# Shaping a minibinder's interface with PxpB

The starting design was a helical minibinder of 63 residues, modelled against the 5-oxoprolinase subunit PxpB from Pseudomonadota. All structures here were computed, so read every effect on binding as a prediction rather than a measurement.

Target sequence: MLKPVEPLDSVQAWTLSPAGDSCLVLNFGAVLSAERNRLVARCARQLDAAARQGLLPGITDIVPAMVSLGIHYRPEQIACQGDESPYEALAAHLEAVLRQADDTQASEPRLIEIPVCYGGEHGPDLDEVARGLGLTPQALIDLHSGQWLDVLMVGFAPGHPYIGVLDERLDPQRRKSPRTQVAAGSIGLANRQSVIYPLELPGGWNLIGRTPLRMFDAYRAEPCLLHSSDKVRFVPIEPRQFASLSEQEHTR

Starting binder: SLFSILNNYDEELIHEAFKTIAKDGGGNYKRSRFQIEQMYKDQGKTSEEEFQKILDIIDEYFL

This is the structural model for those sequences.
């Protein structure tokens, strides 16, 4: 007995819009959530697979953000019919590709533990932030560590991960007076997210700890340690462990 | 990150950040610009005029 073909969901998970003459944007909503971010990652994988099969000529990059997906293209390389614009042609094609996509999640997300030395010289804002949130420093560490979190986006700077969404209590504002230099490996906390600085940059995130791991290394086979859709877990370490792991990272 | 800088708008820190990013070869201009635009929309706190100034600064280092 044949089952009826079920209709697609009555509401699409995304909407399409142009961004200039050479980028198309899938928007997944206005509010960040892990669920919406995972939909971004799924669509990115489906389009990447289609591109690898040669089904998306003219596309030059597929760029995930937290709740949107940018598809860059060369307008002159998009096959158009009649008076349609390259955007219109590509939009229709992408909708068809995504509608046909099967559930291709053959691989599980990577699970990566990030060792963190909290507080002290490595997390100079830990005590102040914890106090401002009505938490002990240890309670903040317990909420921040031990749970698997999503890498929401990697961007802005090479290897610069945004990790969340954190417990609702871990929602401090950024610092009013940003630092001119933040050490590589520093763990930032703000707005229910953490970042890991891949290099020395200015910044106003609250610094709660530091990892000895290198987020980016141009000479590694995979230059970025973390990618969108990875799962990470922060693991507290002692200062001596930090020193030891730092030596291992530098001696490669 | 730049978002904490953007909330307080310090042009010198914005320039230093993008100068460093451009130098490190992470400067796929279209990728970086798209992600920054989306992060601004996600944060929603900077005026349109301030955001346009930031985009002009980014373009200085990548165009």
């Amino acid at each position: 007995m044949l089952k009826p073909v079920e209709p697609l969901d009555s509401v699409q998970a995304w909407t399409l819009s142009p961004a200039g003459d050479s980028c198309l944007v899938l928007n997944f909503g206005a509010v960040l959530s892990a669920e919406r971010n995972r939909l971004v990652a799924r669509c990115a994988r489906q389009l990447d697979a289609a591109a690898r099969q040669g089904l998306l000529p003219g596309i030059t990059d597929i760029v995930p953000a937290m709740v949107s997906l940018g598809i860059h293209y060369r307008p002159e390389q998009i096959a158009c019919q009649g008076d349609e614009s390259p955007y219109e042609a590509l939009a229709a094609h992408l909708e068809a590709v995504l509608r046909q996509a099967d559930d291709t999640q053959a691989s599980e997300p990577r699970l990566i533990e990030i060792p963190v030395c909290y507080g002290g010289e490595h997390g100079p804002d830990l005590d102040e932030v914890a106090r401002g949130l009505g938490l002990t420093p240890q309670a903040l560490i317990d909420l921040h560590s031990g749970q698997w979190l999503d890498v929401l986006m990697v961007g802005f700077a090479p290897g610069h991960p945004y990790i969340g969404v954190l417990d609702e209590r871990l929602d401090p504002q950024r610092r009013k007076s940003p630092r001119t230099q933040v050490a590589a490996g520093s763990i930032g906390l703000a707005n229910r997210q953490s970042v890991i600085y891949p290099l020395e940059l200015p910044g106003g995130w609250n610094l709660i700890g530091r990892t000895p791991l290198r987020m980016f290394d141009a000479y590694r086979a995979e230059p970025c340690l973390l990618h969108s859709s990875d799962k990470v877990r922060f693991v507290p370490i002692e200062p001596r462990q930090f020193a030891s792991l730092s030596e291992q990272e530098h001696t490669r | 990150s730049l978002f904490s800088i953007l909330n307080n708008y310090d042009e010198e820190l914005i320039h230093e950040a993008f100068k460093t990013i451009a130098k490190d070869g992470g400067g796929n201009y279209k990728r970086s610009r798209f992600q920054i635009e989306q992060m601004y929309k996600d944060q929603g706190k900077t005026s349109e005029e301030e955001f346009q100034k930031i985009l002009d600064i980014i373009d200085e280092y990548f165009l």

The binder's N-terminus and first helix lay against target Arg174, Gly204 and Trp205, while its second helix ran along the target loop bearing Leu199, Leu201 and Pro202. Its third helix crossed the target's strands, where binder Phe34 rested near target Val63 and binder Arg31 formed a salt bridge with target Asp61. Binder Leu2, Phe18, Ile21 and Ile36 gathered around Phe156, in another target loop.

Each candidate was made from the best design so far, called the baseline, and compared with it.

## The first two helices and the target's loops

The first candidate changed asparagine 8 to isoleucine and aspartate 42 to glutamate, and predicted affinity stayed about level. In a binder loop, Ile8 traded a glancing contact with target Arg175 for one with Pro202. On the third helix, the longer Glu42 settled against target Val67. Binder Ser1 and Ser4 lost hydrogen bonds, which may have offset the added packing.

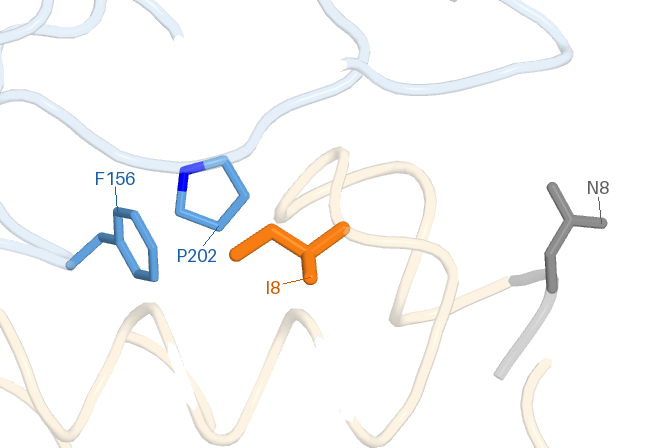
Asparagine 8 to isoleucine near target Phe156 and Pro202, with the old binder overlaid on the new pose, the old side chain gray, the new one orange and target residues blue. In every panel, a dashed line is a polar contact in that particular model; the text goes by what most predictions agree on, which may be fewer bonds.

Mutating leucine 2 to isoleucine and isoleucine 5 to valine was predicted to be tolerated. Both first-helix positions remained hydrophobic. Ile2 still met target Phe156, while the shorter Val5 kept target Pro202 but let go of Pro178, suggesting that this contact mattered little.

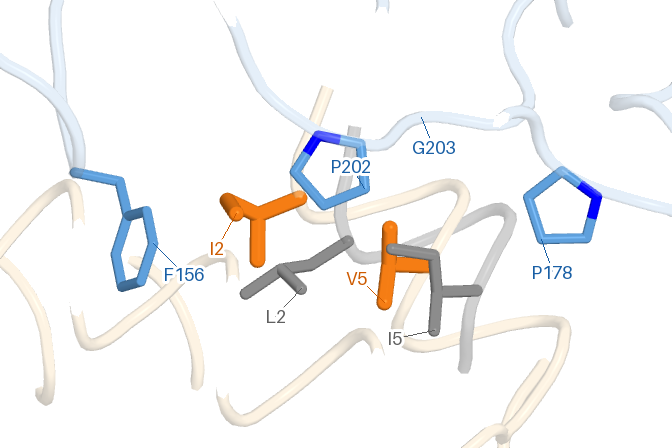
Leucine 2 to isoleucine and isoleucine 5 to valine, with target Phe156, Pro178 and Pro202.

A candidate combining threonine 20 to phenylalanine with glutamine 43 to tyrosine underperformed in silico. Binder Thr20, on the second helix, had rested on target Leu201, and Gln43, in a loop, had grazed target Arg174. The mutant could not be placed reliably, so neither bulky ring could be singled out as the cause.

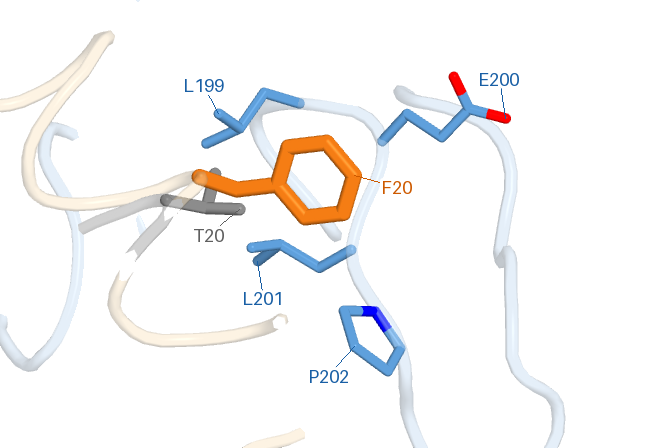
Threonine 20 to phenylalanine beside target Leu199, Glu200, Leu201 and Pro202.

With phenylalanine 3 to glutamine, the modelled interaction was about as strong as before. Glutamine leaned on target Arg174 just as the ring had, so this first-helix contact apparently did not require an aromatic side chain.

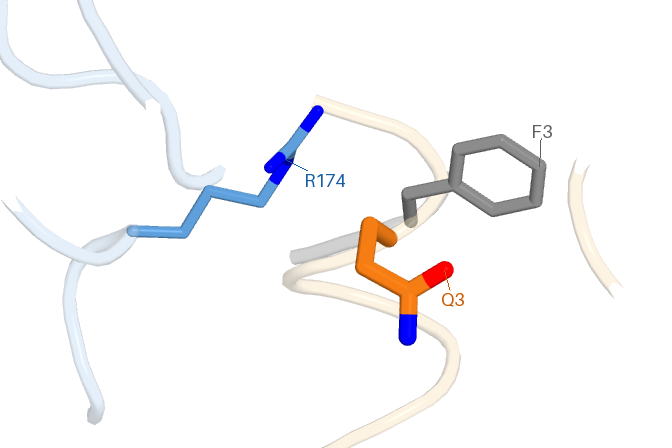
Phenylalanine 3 to glutamine next to target Arg174.

Serine 4 to aspartate, together with glutamine 43 to methionine, left predicted affinity essentially unchanged. Binder Asp4 kept serine's hydrogen bond to the backbone of target Gly204, adding a salt bridge to Arg174 and hydrogen bonds to Trp205. Binder Met43 lost the light touch on Arg174 and found no lasting partner.

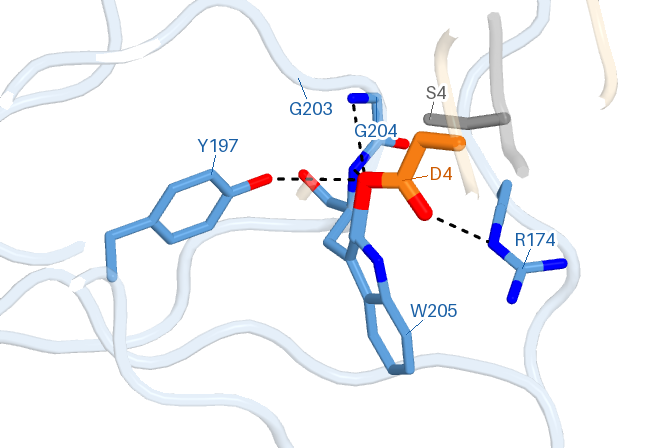
Serine 4 to aspartate in the double mutant, with target Arg174, Gly204 and Trp205.

On its own, serine 4 to aspartate also matched the baseline in silico. The same polar network formed, while target Phe156 gained contact with binder Met39 and lost it with Phe18. A charged group must shed water to make such bonds, and that cost may have cancelled their benefit.

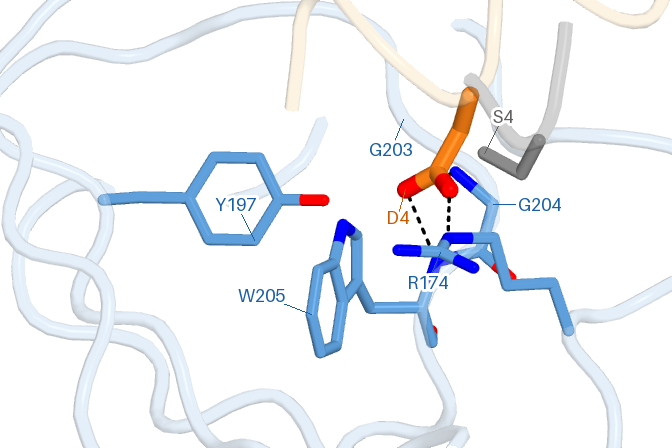
Serine 4 to aspartate alone, with target Arg174, Gly204 and Trp205.

Aspartate 24 to proline was predicted to be tolerated as well. Binder Asp24, on the second helix, had lain against target Leu199, whereas proline made no persistent contact. A carboxylate beside a hydrocarbon side chain probably offered little to lose. The starting design remained the baseline.

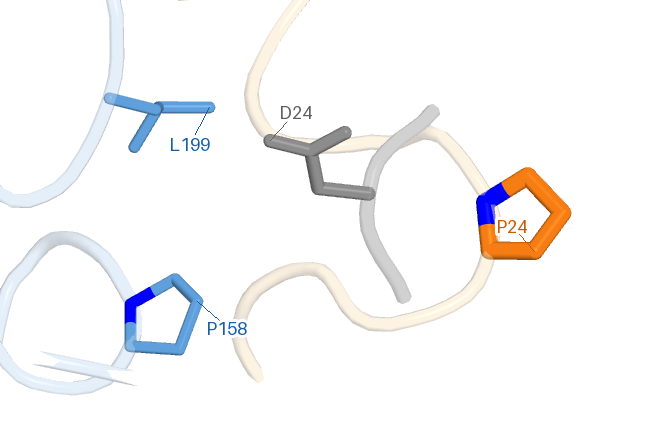
Aspartate 24 to proline near target Pro158 and Leu199.

## The third helix and the target's strands

When phenylalanine 34 was mutated to glutamine, predicted affinity fell sharply. The binder's ring had covered target Val25, Val63, Leu69 and Gly70, and without it the binding arrangement became uncertain. A flexible, polar amide was probably a poor replacement for a broad ring on this hydrophobic patch.

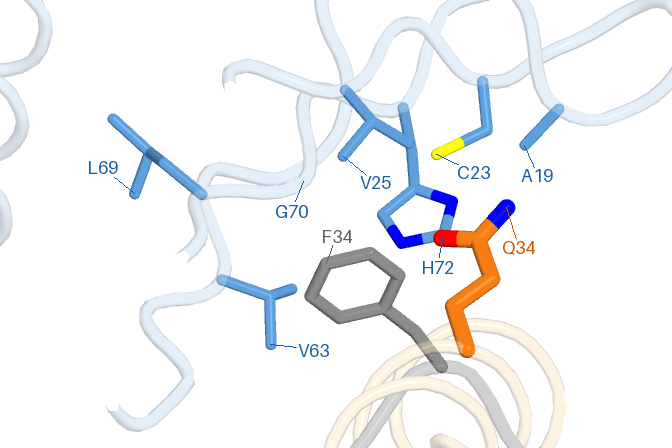
Phenylalanine 34 to glutamine, overlaid on the earlier design's pose, with target Val25, Val63, Leu69 and Gly70.

Next door, glutamine 35 to leucine made little difference in silico. Binder Gln35 had hydrogen-bonded to the backbone of target Pro64, Val154 and Phe156. Leucine gave up those bonds but kept the packing against target Val63, Met153 and Gly155, extending it to Ala65 and Phe156. Nonpolar contact seemed to compensate, and the baseline stayed as it was.

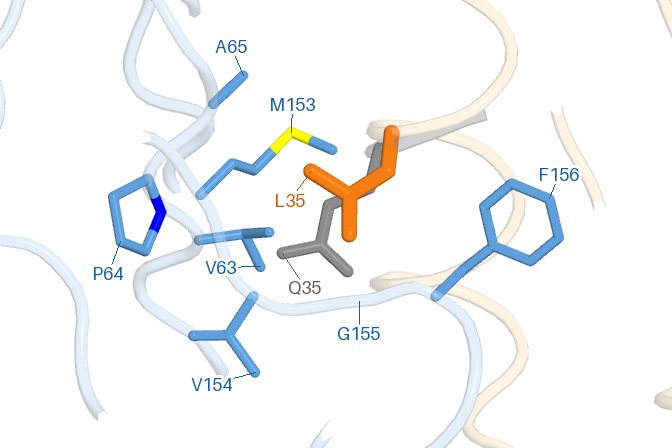
Glutamine 35 to leucine among target Val63, Pro64, Met153 and Phe156.

## Around target Phe156

The candidate carrying serine 1 to methionine and glycine 27 to valine outperformed the baseline in silico by a wide margin. Binder Ser1 had hydrogen-bonded to target Tyr197 and Trp205. Met1 instead lay against target Phe156 and Leu201, with a backbone hydrogen bond to His160. In a binder loop, Val27 brushed Phe156, where glycine had made no stable contact.

Contacts nearby shifted too: binder Phe3 reached target Asn191 and binder Asn7 made a backbone hydrogen bond to target Arg174, while binder Ile5 left target Pro202. Fuller burial of Phe156 was a plausible explanation, although the two mutations were never separated. Both entered the new baseline.

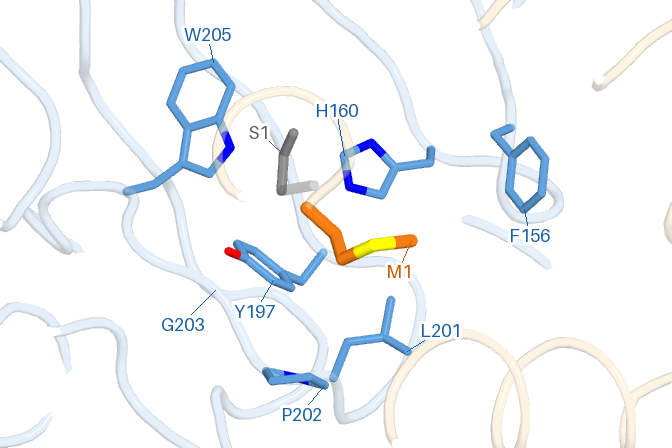
Serine 1 to methionine, with target Phe156, His160, Tyr197, Leu201 and Trp205.

Pairing phenylalanine 18 to methionine with phenylalanine 34 to isoleucine made the modelled interaction much weaker. Binder Met18 still reached target Phe156 from the second helix, but Ile34 left the hydrophobic strand patch and met only target His72. Binder Phe3 and Asn7 also lost contacts. The earlier glutamine mutation pointed to position 34 as the likelier cause, without clearing Met18.

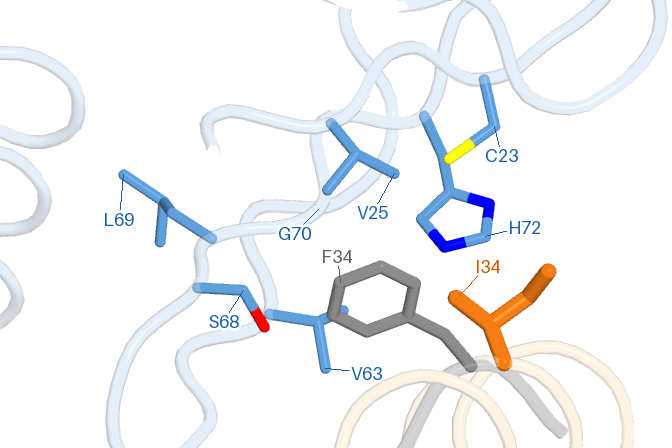
Phenylalanine 34 to isoleucine, with target Val25, Val63, Leu69 and His72.

Leucine 2 to tryptophan was predicted to be severely damaging. Tryptophan still touched target Phe156, but binder Phe3 moved from target Asn191 to Tyr162, and binder Ser4 and Asn7 lost contacts with target Gly203 and Arg174, respectively. The large indole may have fitted only by displacing its neighbours.

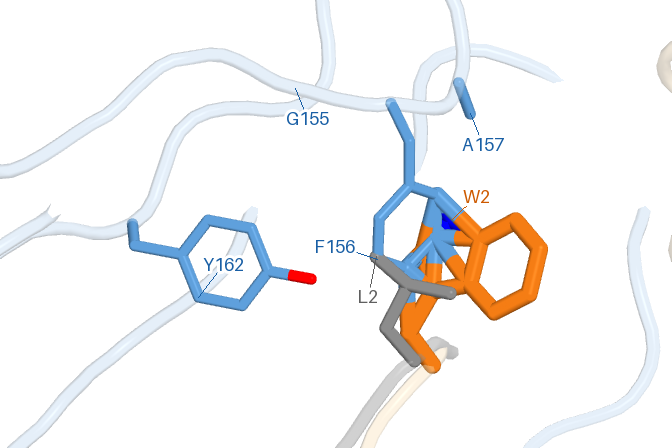
Leucine 2 to tryptophan beside target Gly155, Phe156, Ala157 and Tyr162.

## The loops around target Met66, Phe156 and Leu199

Predicted affinity held steady with valine 27 to tryptophan and aspartate 42 to tryptophan. Both old side chains had only skimmed the target. Binder Trp27 now hydrogen-bonded to the backbone of target Phe156 and rested on Pro158, while binder Trp42 bonded to the backbone of target Ala30 and lay against Ala30, Leu32 and Met66. Losses at binder Phe3, Ser4 and Asn7 may have offset these gains, but the contacts did not clearly explain the tie. Neither mutation was kept.

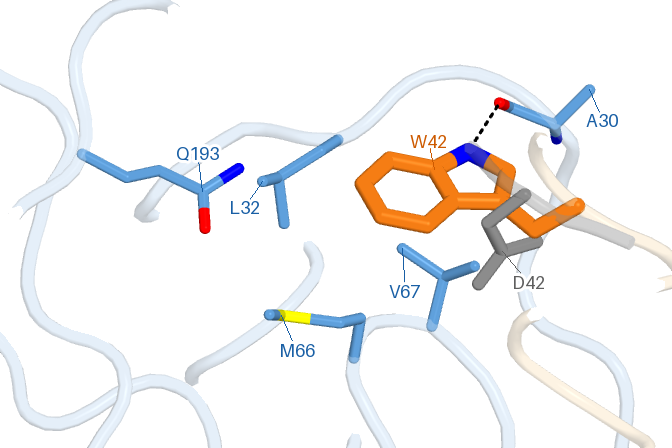
Aspartate 42 to tryptophan, with target Ala30, Leu32, Met66 and Val67.

The single mutation of aspartate 42 to leucine raised predicted affinity. Where aspartate had hardly reached target Val67, leucine nestled against Val31, Met66 and Val67, and binder Met39 also met Met66. Replacing a charge with a hydrocarbon probably suited this nonpolar patch, enough to outweigh contacts lost at binder Ser4 and Asn7. Leu42 joined Met1 and Val27 in the baseline.

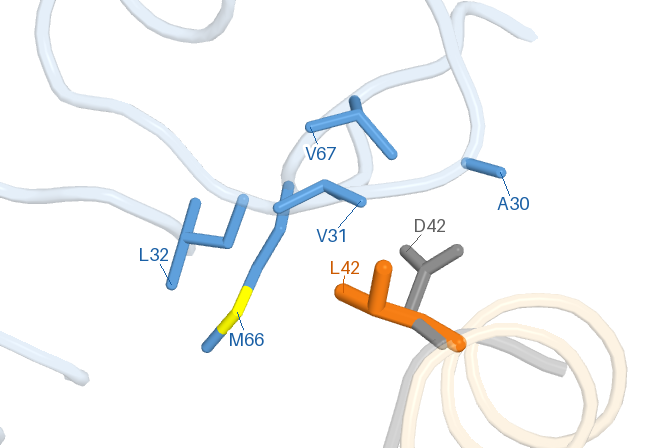
Aspartate 42 to leucine, with target Val31, Met66 and Val67.

After the mutation of leucine 2 to arginine, the modelled interaction became far weaker. Leucine had lain against target Phe156, but arginine found no steady partner. Binder Ser32 also lost Phe156, and binder Phe3 came away from target Arg174 and Trp205. Taken with the isoleucine and tryptophan candidates, this suggested that position 2 needed both hydrophobicity and modest size. Leu2 was retained.

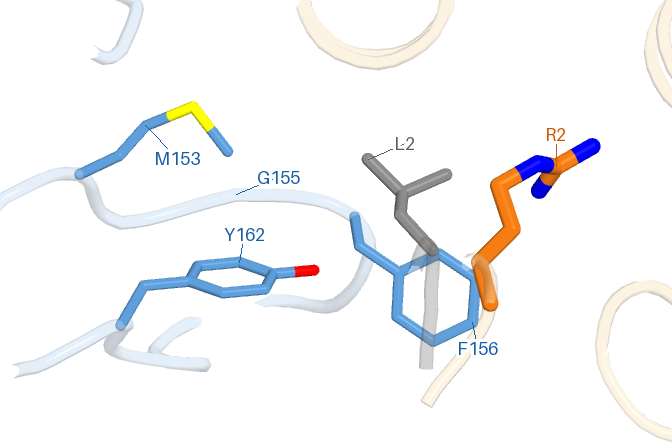
Leucine 2 to arginine near target Met153, Phe156 and Tyr162.

Phenylalanine 3 to glutamine, this time with aspartate 24 to valine, was predicted to be advantageous. Binder Gln3 preserved the ring's packing against target Tyr162 and Trp205, and hydrogen-bonded to Arg174 and Gln193. Binder Val24 sat against the hydrophobic target residues Leu199 and Phe216, which aspartate had only grazed, while binder Val27 lost touch with target Pro158. Gln3 alone had been neutral in the starting design, but its surroundings had since changed, so either mutation or both could have been responsible. Both were kept.

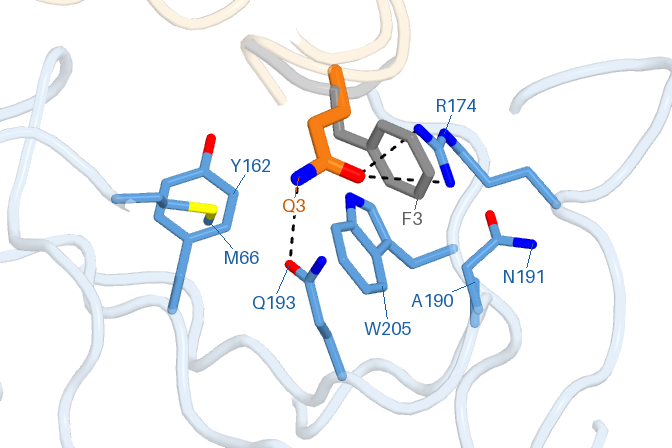
Phenylalanine 3 to glutamine, with target Tyr162, Arg174, Gln193 and Trp205.

## The interface as a whole

The best design carried serine 1 to methionine, phenylalanine 3 to glutamine, aspartate 24 to valine, glycine 27 to valine and aspartate 42 to leucine. It far outperformed the starting design in silico, and its interface was modelled with confidence.

Its sequence: MLQSILNNYDEELIHEAFKTIAKVGGVNYKRSRFQIEQMYKLQGKTSEEEFQKILDIIDEYFL

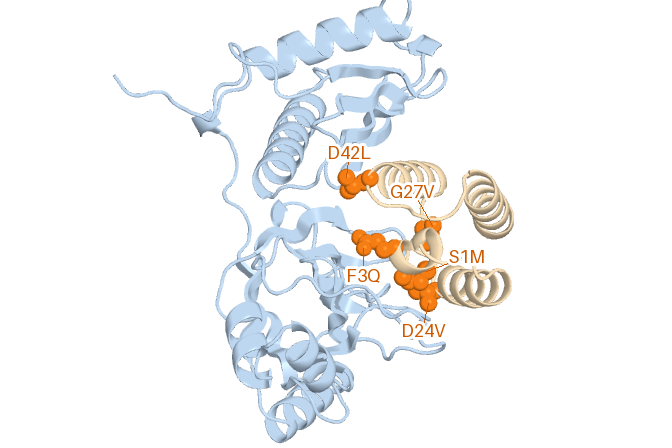
The whole final complex, with the target pale blue, the binder pale orange and side chains that differ from the start as orange spheres.

The predictions favored a binder that enclosed target Phe156 in nonpolar side chains, here Met1, Phe18, Ile21, Val27, Ile36 and Phe62, and laid Phe34 across the strand patch around target Val25 and Val63. They also favored a medium-sized aliphatic residue at binder position 2, although Leu2 was not among the final model's steady contacts. Leucine suited position 42, facing target Val31, Met66 and Val67. Valine at 24, beside target Leu199 and Phe216, was favored jointly with a hydrogen-bonding glutamine at 3. Binder Arg31 and Gln38 supplied polar links to target Asp61 and Ser68 but were never varied, while position 35 accepted either glutamine or leucine.

The predictions argued against a very bulky or positively charged residue at binder position 2, against giving up the ring at 34, and against placing aromatics at 20 and 43 together. Extra polar bonds, as with Asp4, did not by themselves raise predicted affinity. What the models chiefly favored was covering the target's hydrophobic patches with side chains of fitting size.